The target is the bacterial bifunctional protein PaaZ.

Target sequence: MRRYFEDFEVGETWTSKTISLSEADIIRFAGEYDPQPMHTDPEAAAKGRFGSLIASGWQLAALTMRLFVEAGGYGETPMVGLGIDELRWRRPVKPGDQLTVTREVVEASRHEKRPEYGRIRTKVTMTNQDGETVMTYTSLGQVPARNAG

Starting binder sequence: NELLEQAKVLYQQVKQMHKQGNVPKKGLERFKKMYEELKAEVKKNPDPDDKKLKKMLEEIRKFKKKLQ

Backbone model:
């Protein structure tokens, strides 16, 4: 079902399925996009700061979108991503950690100059099996309004 | 309080597991009681370094693991 700006409510939330990344998943992504030894070489990573292979932070960010889209995402809603604010990687993610993503609409405001559009800020939080936050960011999206205001 | 925030996250995770058919209703109900007890205790003592609160959160983590 297509949603317009007016259909979004501050405080609405979505929670993903729980997923984990295998060692192979981590190495594959990092081999292409972030080939640092701590993400690609388990023996080197075991001797490093984190004591284990850890996922690239960029893989975690990408995974939040994959989980959302696979669950239906915005569907037919023509949301355009404009950017991400305050991306923070707060804790390492190891192979087998159980990850859950929550999205929350934290701001909805009509476009100042083009009121046929609205802007939606969504806080995205990834958490692990212990309830600890591993990553946060706020996405900014733009979506047509039903009315020009 | 960070301990309460972590417990809230765990509660949301267990609710999702129940929705998926991976946690029975009785397990969800007991988890909710443990969460509510921690929430009430945080109101009395909001210190995130409190040993009692940390132990309550650890028991919540252990119970969640049993549900899996």

All structures and binding outcomes described here are computed predictions, and none has been measured.

## Variant 1

Q: How does the binder fare with the swap Arg61 to Lys, in helix 3?

A: It ranks worse than the starting design, which remains the parent sequence, the best so far and the basis for the next variant. Arg61 rests against target Asp130 and hydrogen-bonds to its backbone. Lysine keeps the charge but may lack the reach and geometry for that bond, although the variant's pose is too uncertain to confirm this.

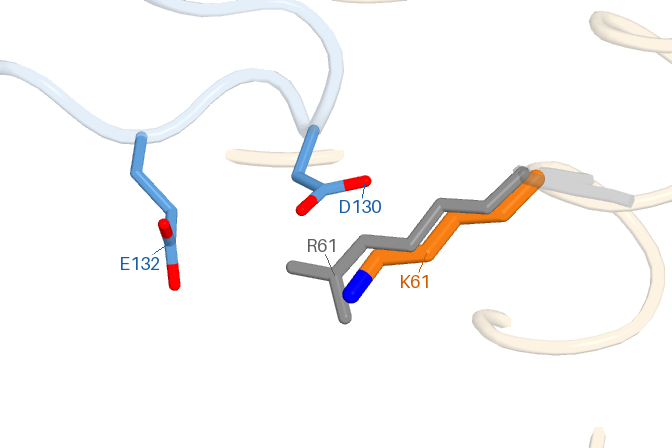
Arg61 to Lys beside target Asp130 and Glu132, with the old side chain in gray, the new one in orange and target residues in blue. In every panel, a dashed line is a polar contact in that particular model; the text follows the consensus of the predictions, so the two can differ.

## Variant 2

Q: What follows from Gln6 to His and Leu10 to His in helix 1, together with Arg61 to Asn?

A: The variant ranks far worse. In the parent sequence, these positions all meet one target loop: Gln6 lies against Gly131 and Glu132, Leu10 against Asp130 and Gly131, and Arg61 against Asp130. Polar rings and a shorter side chain may fit this loop poorly, but no reliable pose emerges and no single swap can be blamed.

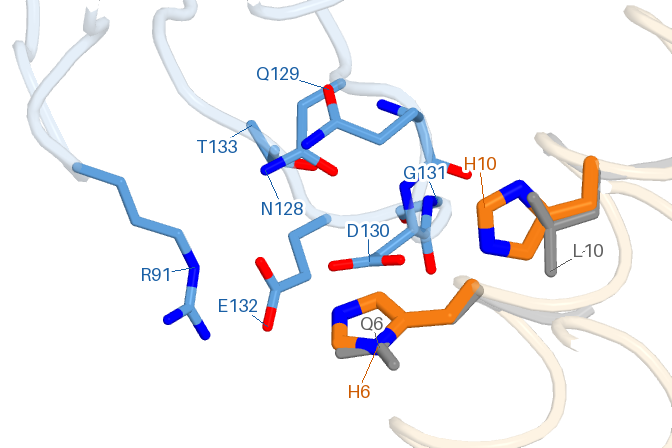
Gln6 to His and Leu10 to His, overlaid on the parent sequence's pose near target Asp130, Gly131 and Glu132.

## Variant 3

Q: What does Gln6 to Arg do by itself?

A: It ranks worse than the parent sequence. Gln6 sits against target Gly131 and Glu132, so a positive charge might seem a natural partner for the acidic glutamate. The arginine cannot be placed with confidence, and the result suggests that opposite charges alone are not enough in this setting.

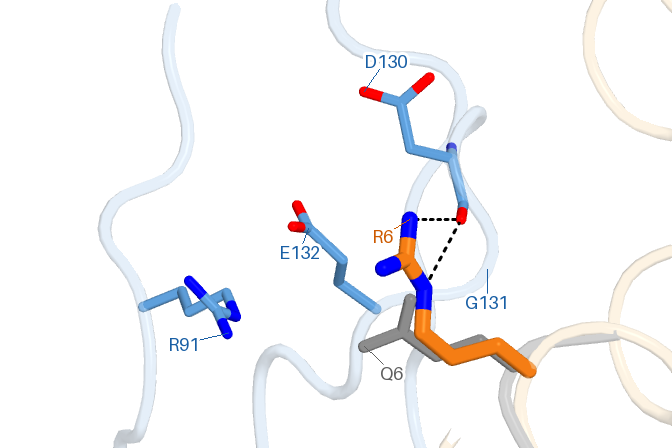
Gln6 to Arg with target Arg91, Asp130, Gly131 and Glu132.

## Variant 4

Q: How do Leu10 to His, Gln16 to Lys and Gln20 to Glu, all in helix 1, perform together?

A: Together they rank far worse. Leu10 covers target Asp130 and Gly131, Gln16 grazes target Thr15 and Ser16, and Gln20 leans on target Lys17. Losing leucine's nonpolar surface is a plausible cause, shared with variant 2, but the swaps are not separated and their new contacts are unknown.

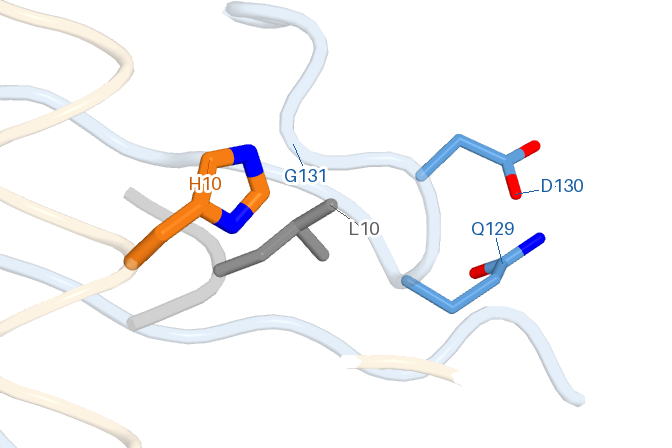
Leu10 to His beside target Gln129, Asp130 and Gly131.

## Variant 5

Q: Where does the pairing of Gln6 to Tyr and Leu10 to Met rank?

A: It ranks far worse, with no dependable pose. Both original residues lie against target Gly131, whose lack of a side chain lets a helix come close. A bulky tyrosine might obstruct that approach, or flexible methionine might fit less snugly than leucine.

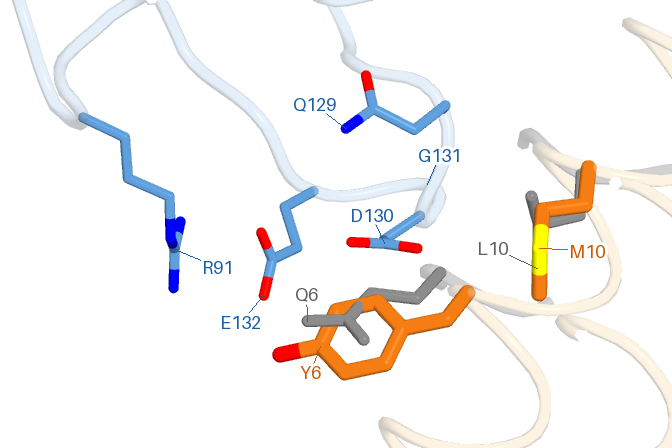
Gln6 to Tyr and Leu10 to Met near target Asp130, Gly131 and Glu132.

## Variant 6

Q: What is the effect of Leu10 to Lys alone?

A: This single swap ranks far worse. Leucine provides a branched, nonpolar surface against target Asp130 and Gly131. Lysine could in principle pair with the aspartate, yet no trustworthy pose results. The likely lesson is that close packing matters more here than a complementary charge.

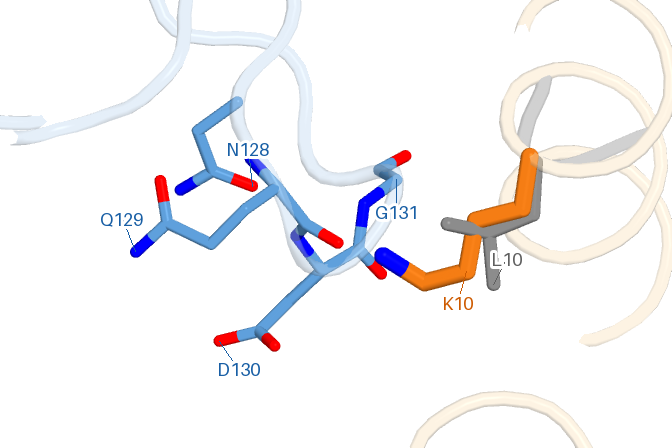
Leu10 to Lys, overlaid on the parent sequence's pose beside target Asn128 through Gly131.

## Variant 7

Q: How does Gln13 to Ile, in helix 1, fare alongside Arg61 to Lys?

A: The pair ranks worse. Gln13 touches target Thr100 and hydrogen-bonds to target Thr127 and the backbone of Asn128, bonds that an isoleucine side chain cannot make. However, the new pose is uncertain and Arg61 to Lys ranks worse alone, so isoleucine's share is unclear from this variant.

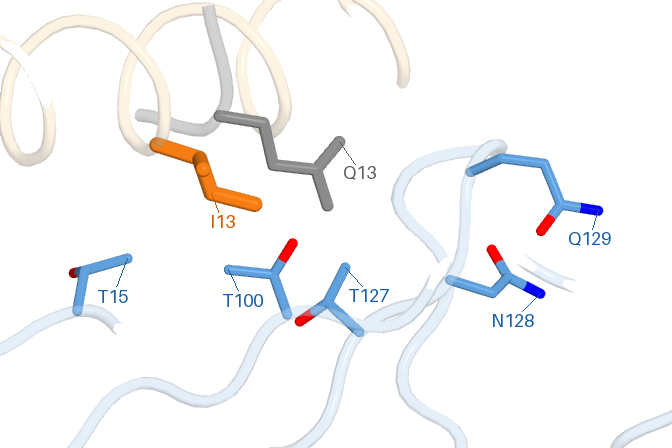
Gln13 to Ile among target Thr100, Thr127 and Asn128.

## Variant 8

Q: What happens when helix 1 takes Glu2 to Phe, Gln13 to Leu and Gln16 to Arg?

A: The result ranks far worse. Phenylalanine cannot keep Glu2's salt bridge to target Arg91, leucine cannot reproduce Gln13's hydrogen bonds, and arginine adds bulk near target Thr15 and Ser16. The missing polar groups probably matter, but the effects cannot be told apart and no clear pose is predicted.

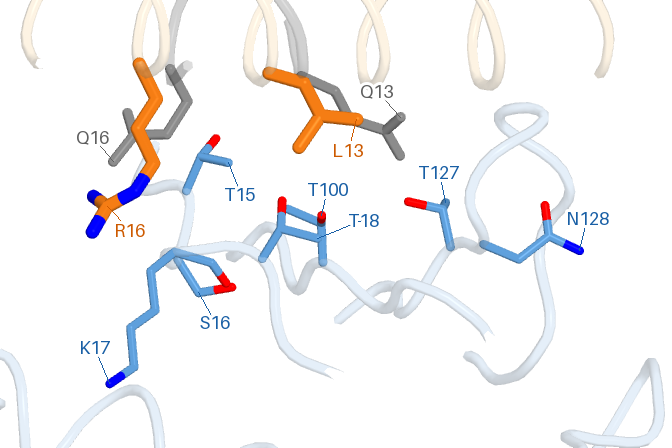
Gln13 to Leu and Gln16 to Arg with target Thr15, Ser16, Thr100 and Thr127.

## Variant 9

Q: How does Gln13 to Phe compare with the parent sequence?

A: It ranks far worse. Glutamine's slim amide suits the polar patch at target Thr100, Thr127 and Asn128. The aromatic ring offers no equivalent hydrogen bonds and may also crowd the site, though its placement is unresolved.

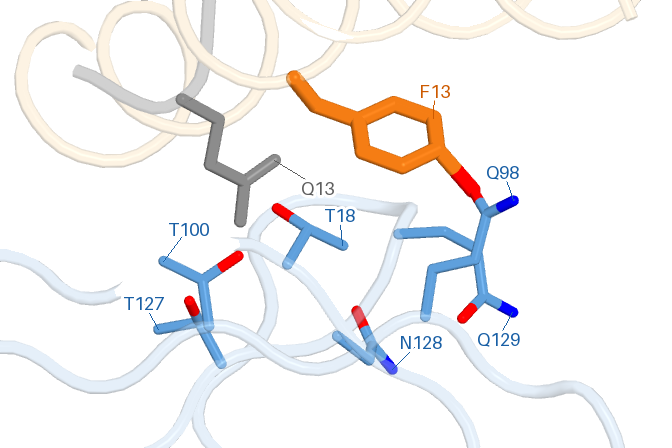
Gln13 to Phe near target Gln98, Thr100, Thr127 and Asn128.

## Variant 10

Q: What comes of combining Leu4 to Ala, Gln6 to Arg and Ile60 to Met?

A: The combination ranks worse, as Gln6 to Arg does alone. Neither Leu4 in helix 1 nor Ile60 in helix 3 keeps a consistent contact with the target, and the variant has no reliable pose. Contacts therefore say little about what those two swaps contribute.

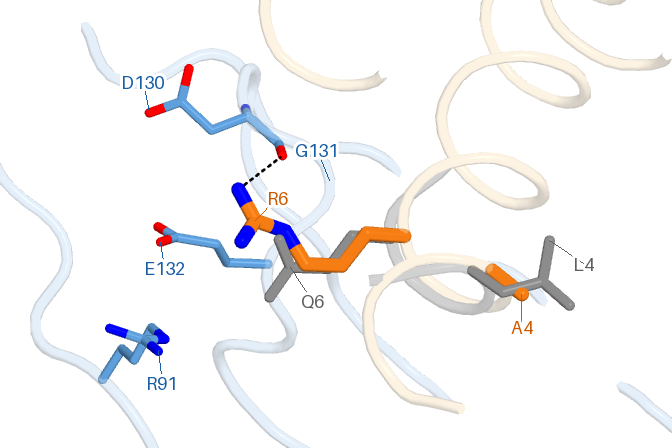
Gln6 to Arg and Leu4 to Ala, shown with target Arg91, Gly131 and Glu132.

## Variant 11

Q: Where does Gln6 to Leu leave the design?

A: The design ranks far worse. Gln6 meets target Gly131 and the charged Glu132, where a branched hydrocarbon may be a poor match in both shape and polarity. That remains an inference, since the leucine's contacts cannot be established.

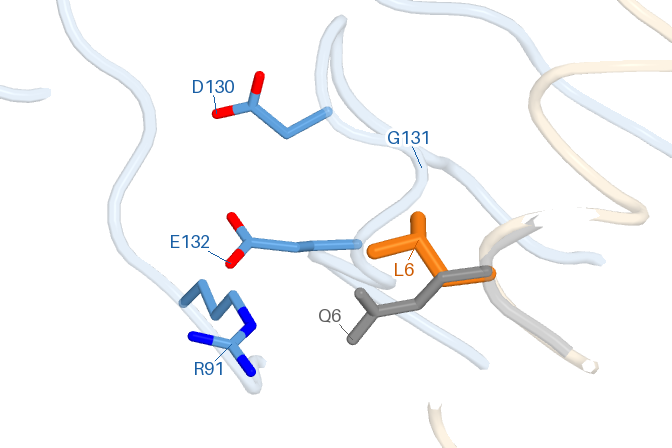
Gln6 to Leu, overlaid on the parent sequence's pose near target Arg91, Gly131 and Glu132.

## Variant 12

Q: How do Gln6 to Arg, Val9 to Asn and Gln20 to Glu fare together in helix 1?

A: They rank far better, and this variant becomes the parent sequence. Arg6 keeps the contacts with target Gly131 and Glu132 and adds a hydrogen bond to the backbone of Asp130, while binder Arg61 loses its own bond to that backbone. Asn9 lies against target Thr127 and Gly131 as valine does, but its amide also hydrogen-bonds to Thr133 and the Gly131 backbone. Glu20 stays against target Lys17, now with a complementary charge.

Because Gln6 to Arg ranks worse alone, the gain appears to need at least one of its companions. Asn9's new bonds are an attractive explanation, but no variant isolates that swap.

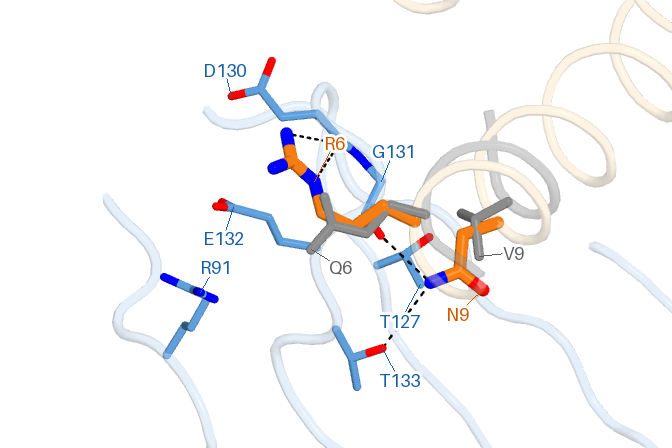
Gln6 to Arg and Val9 to Asn with target Thr127 and Asp130 through Thr133.

## Variant 13

Q: What do Asn9 to Phe, Leu10 to Lys and Gln16 to Ser do to the new parent sequence?

A: This variant ranks far worse and has no convincing pose. Phenylalanine removes the amide that bonds to target Gly131 and Thr133, and serine shortens a side chain now resting on target Thr15 and Ser16. Leu10 to Lys ranks far worse alone in variant 6, so it might account for much of the drop.

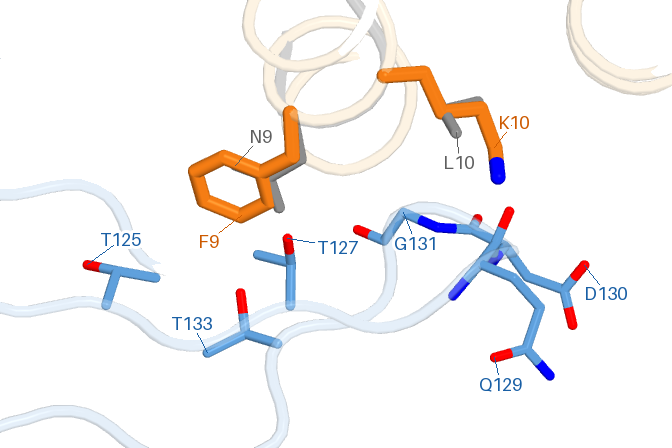
Asn9 to Phe and Leu10 to Lys, overlaid on the parent sequence's pose near target Thr127, Asp130, Gly131 and Thr133.

## Variant 14

Q: How does the binder respond to Asn9 to Glu?

A: It ranks far worse. Asparagine can donate hydrogen bonds, which suits its place by the target's Gly131 backbone and Thr133. Glutamate is longer, cannot donate, and brings negative charge toward an acidic loop. With the pose in doubt, any of these could be responsible, but polarity alone seems insufficient.

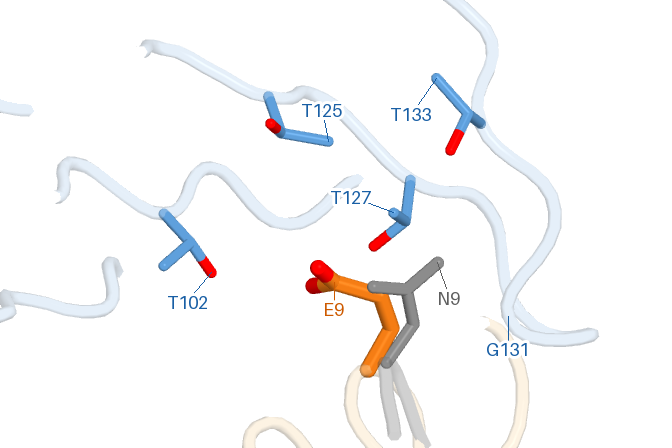
Asn9 to Glu beside target Thr127, Gly131 and Thr133.

## Variant 15

Q: What is the outcome of Glu5 to Arg, Leu10 to Ile and Arg61 to Gln?

A: The trio ranks far worse. In the parent sequence, Glu5 only brushes target Gly131, Leu10 covers Asp130 and Gly131, and Arg61 forms a salt bridge with Asp130. Isoleucine branches closer to the backbone than leucine and may pack differently, while the other swaps alter charge. No firm pose is available to distinguish these possibilities.

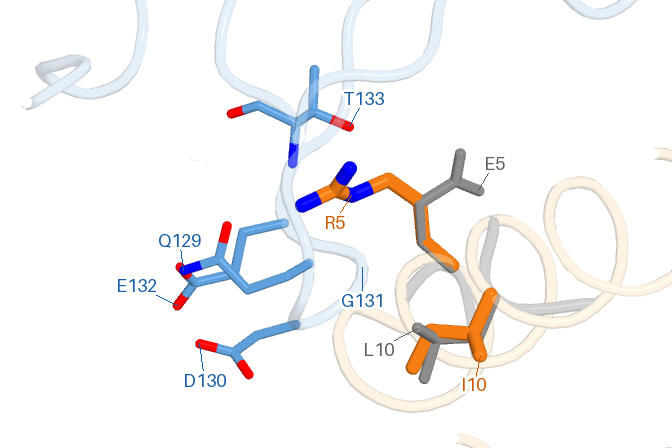
Glu5 to Arg and Leu10 to Ile, overlaid on the parent sequence's pose along target Gln129 through Thr133.

## Variant 16

Q: Where does Gln12 to Val, in helix 1, rank?

A: It ranks better, and Val12 joins the parent sequence. Gln12 makes only glancing contact with target Thr15, and valine lightly touches both Thr15 and Thr102, on the target's strands. A compact nonpolar group may suit the threonine methyl groups, but such faint contacts do not fully explain the gain.

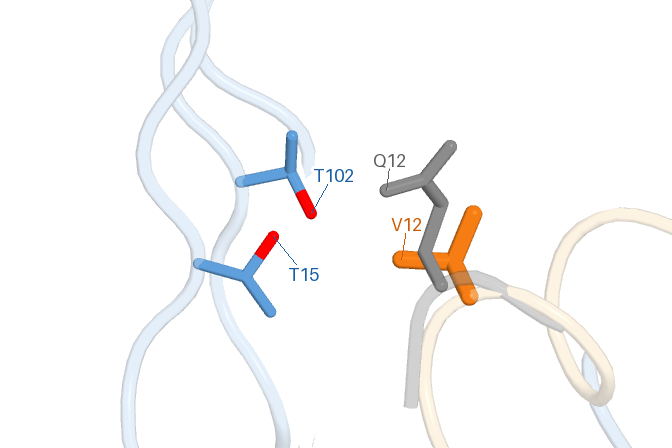
Gln12 to Val with target Thr15 and Thr102.

## Variant 17

Q: What happens when helix 3 takes Ile60 to Met and Arg61 to Ile?

A: The pair ranks better, and both swaps pass into the parent sequence. Position 60 has no lasting target contact before or after. Ile61 still lies against target Asp130 but gives up arginine's salt bridge, which therefore seems dispensable here. Packing within the binder might improve, but the contacts do not explain the result and neither swap can be credited alone.

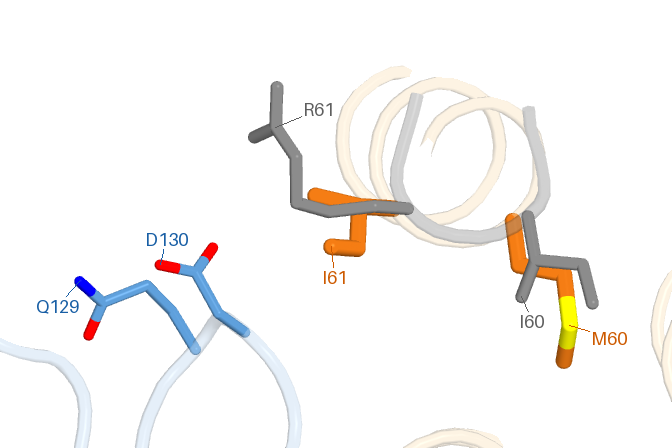
Arg61 to Ile and Ile60 to Met, shown with target Gln129 and Asp130.

## Variant 18

Q: What does Gln13 to Ile do by itself?

A: It ranks worse, so the parent sequence keeps Gln13. Isoleucine sits against target Thr100 and Thr127 but loses the hydrogen bonds to Thr127 and the Asn128 backbone. Binder Lys64 also loses its bond to the backbone of target Gln129. Nonpolar contact apparently cannot replace these bonds, in keeping with the other swaps at position 13.

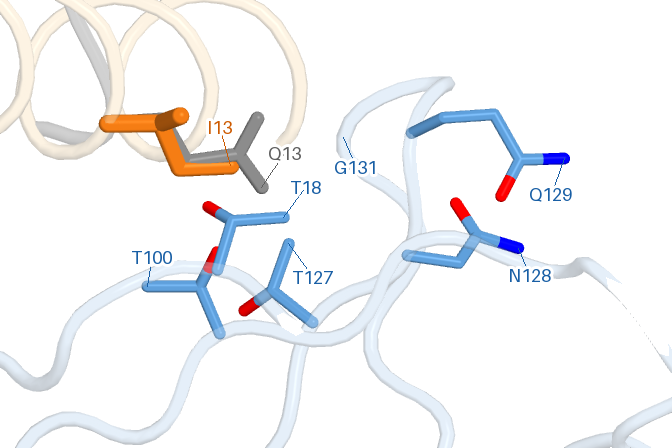
Gln13 to Ile among target Thr100, Thr127, Asn128 and Gln129.

## The best design and what PaaZ wants

Variant 17 is the best overall and ranks far better than the start, with a confidently predicted interface. It carries Gln6 to Arg, Val9 to Asn, Gln12 to Val, Gln20 to Glu, Ile60 to Met and Arg61 to Ile.

Final binder sequence: NELLERAKNLYVQVKQMHKEGNVPKKGLERFKKMYEELKAEVKKNPDPDDKKLKKMLEEMIKFKKKLQ

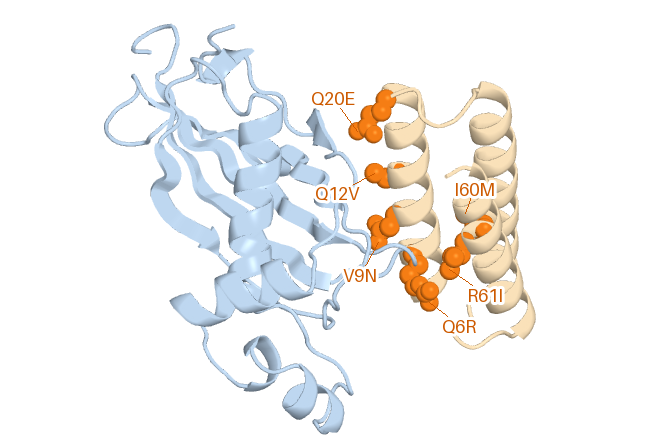
The whole final complex, with the target in pale blue, the binder in pale orange and the side chains that differ from the start as orange spheres.

The predictions favor a binder whose first helix lies closely along target Thr127 to Thr133, hydrogen-bonding to the loop's backbone and the flanking threonines. At the center, they favor amides at binder positions 9 and 13 and leucine at position 10. Arg6 bonds to the same loop, but is favored only in the company of Asn9 and Glu20.

Around that center, the final model sets acidic binder residues against basic target ones: Glu2 forms a salt bridge with Arg91, Glu5 forms one with Arg90, and Glu20 rests on Lys17. None of these is tested alone. Valine is favored over glutamine at binder position 12. From helix 3, Ile61, introduced with Met60, touches target Asp130, while Lys64 bonds to the backbone of target Gln129.

The predictions disfavor hydrophobic replacements for Gln13, glutamate at position 9, lysine at position 10 and leucine at position 6. Near this acidic loop, they appear to favor close fit and well-placed hydrogen bonds over simply adding positive charge.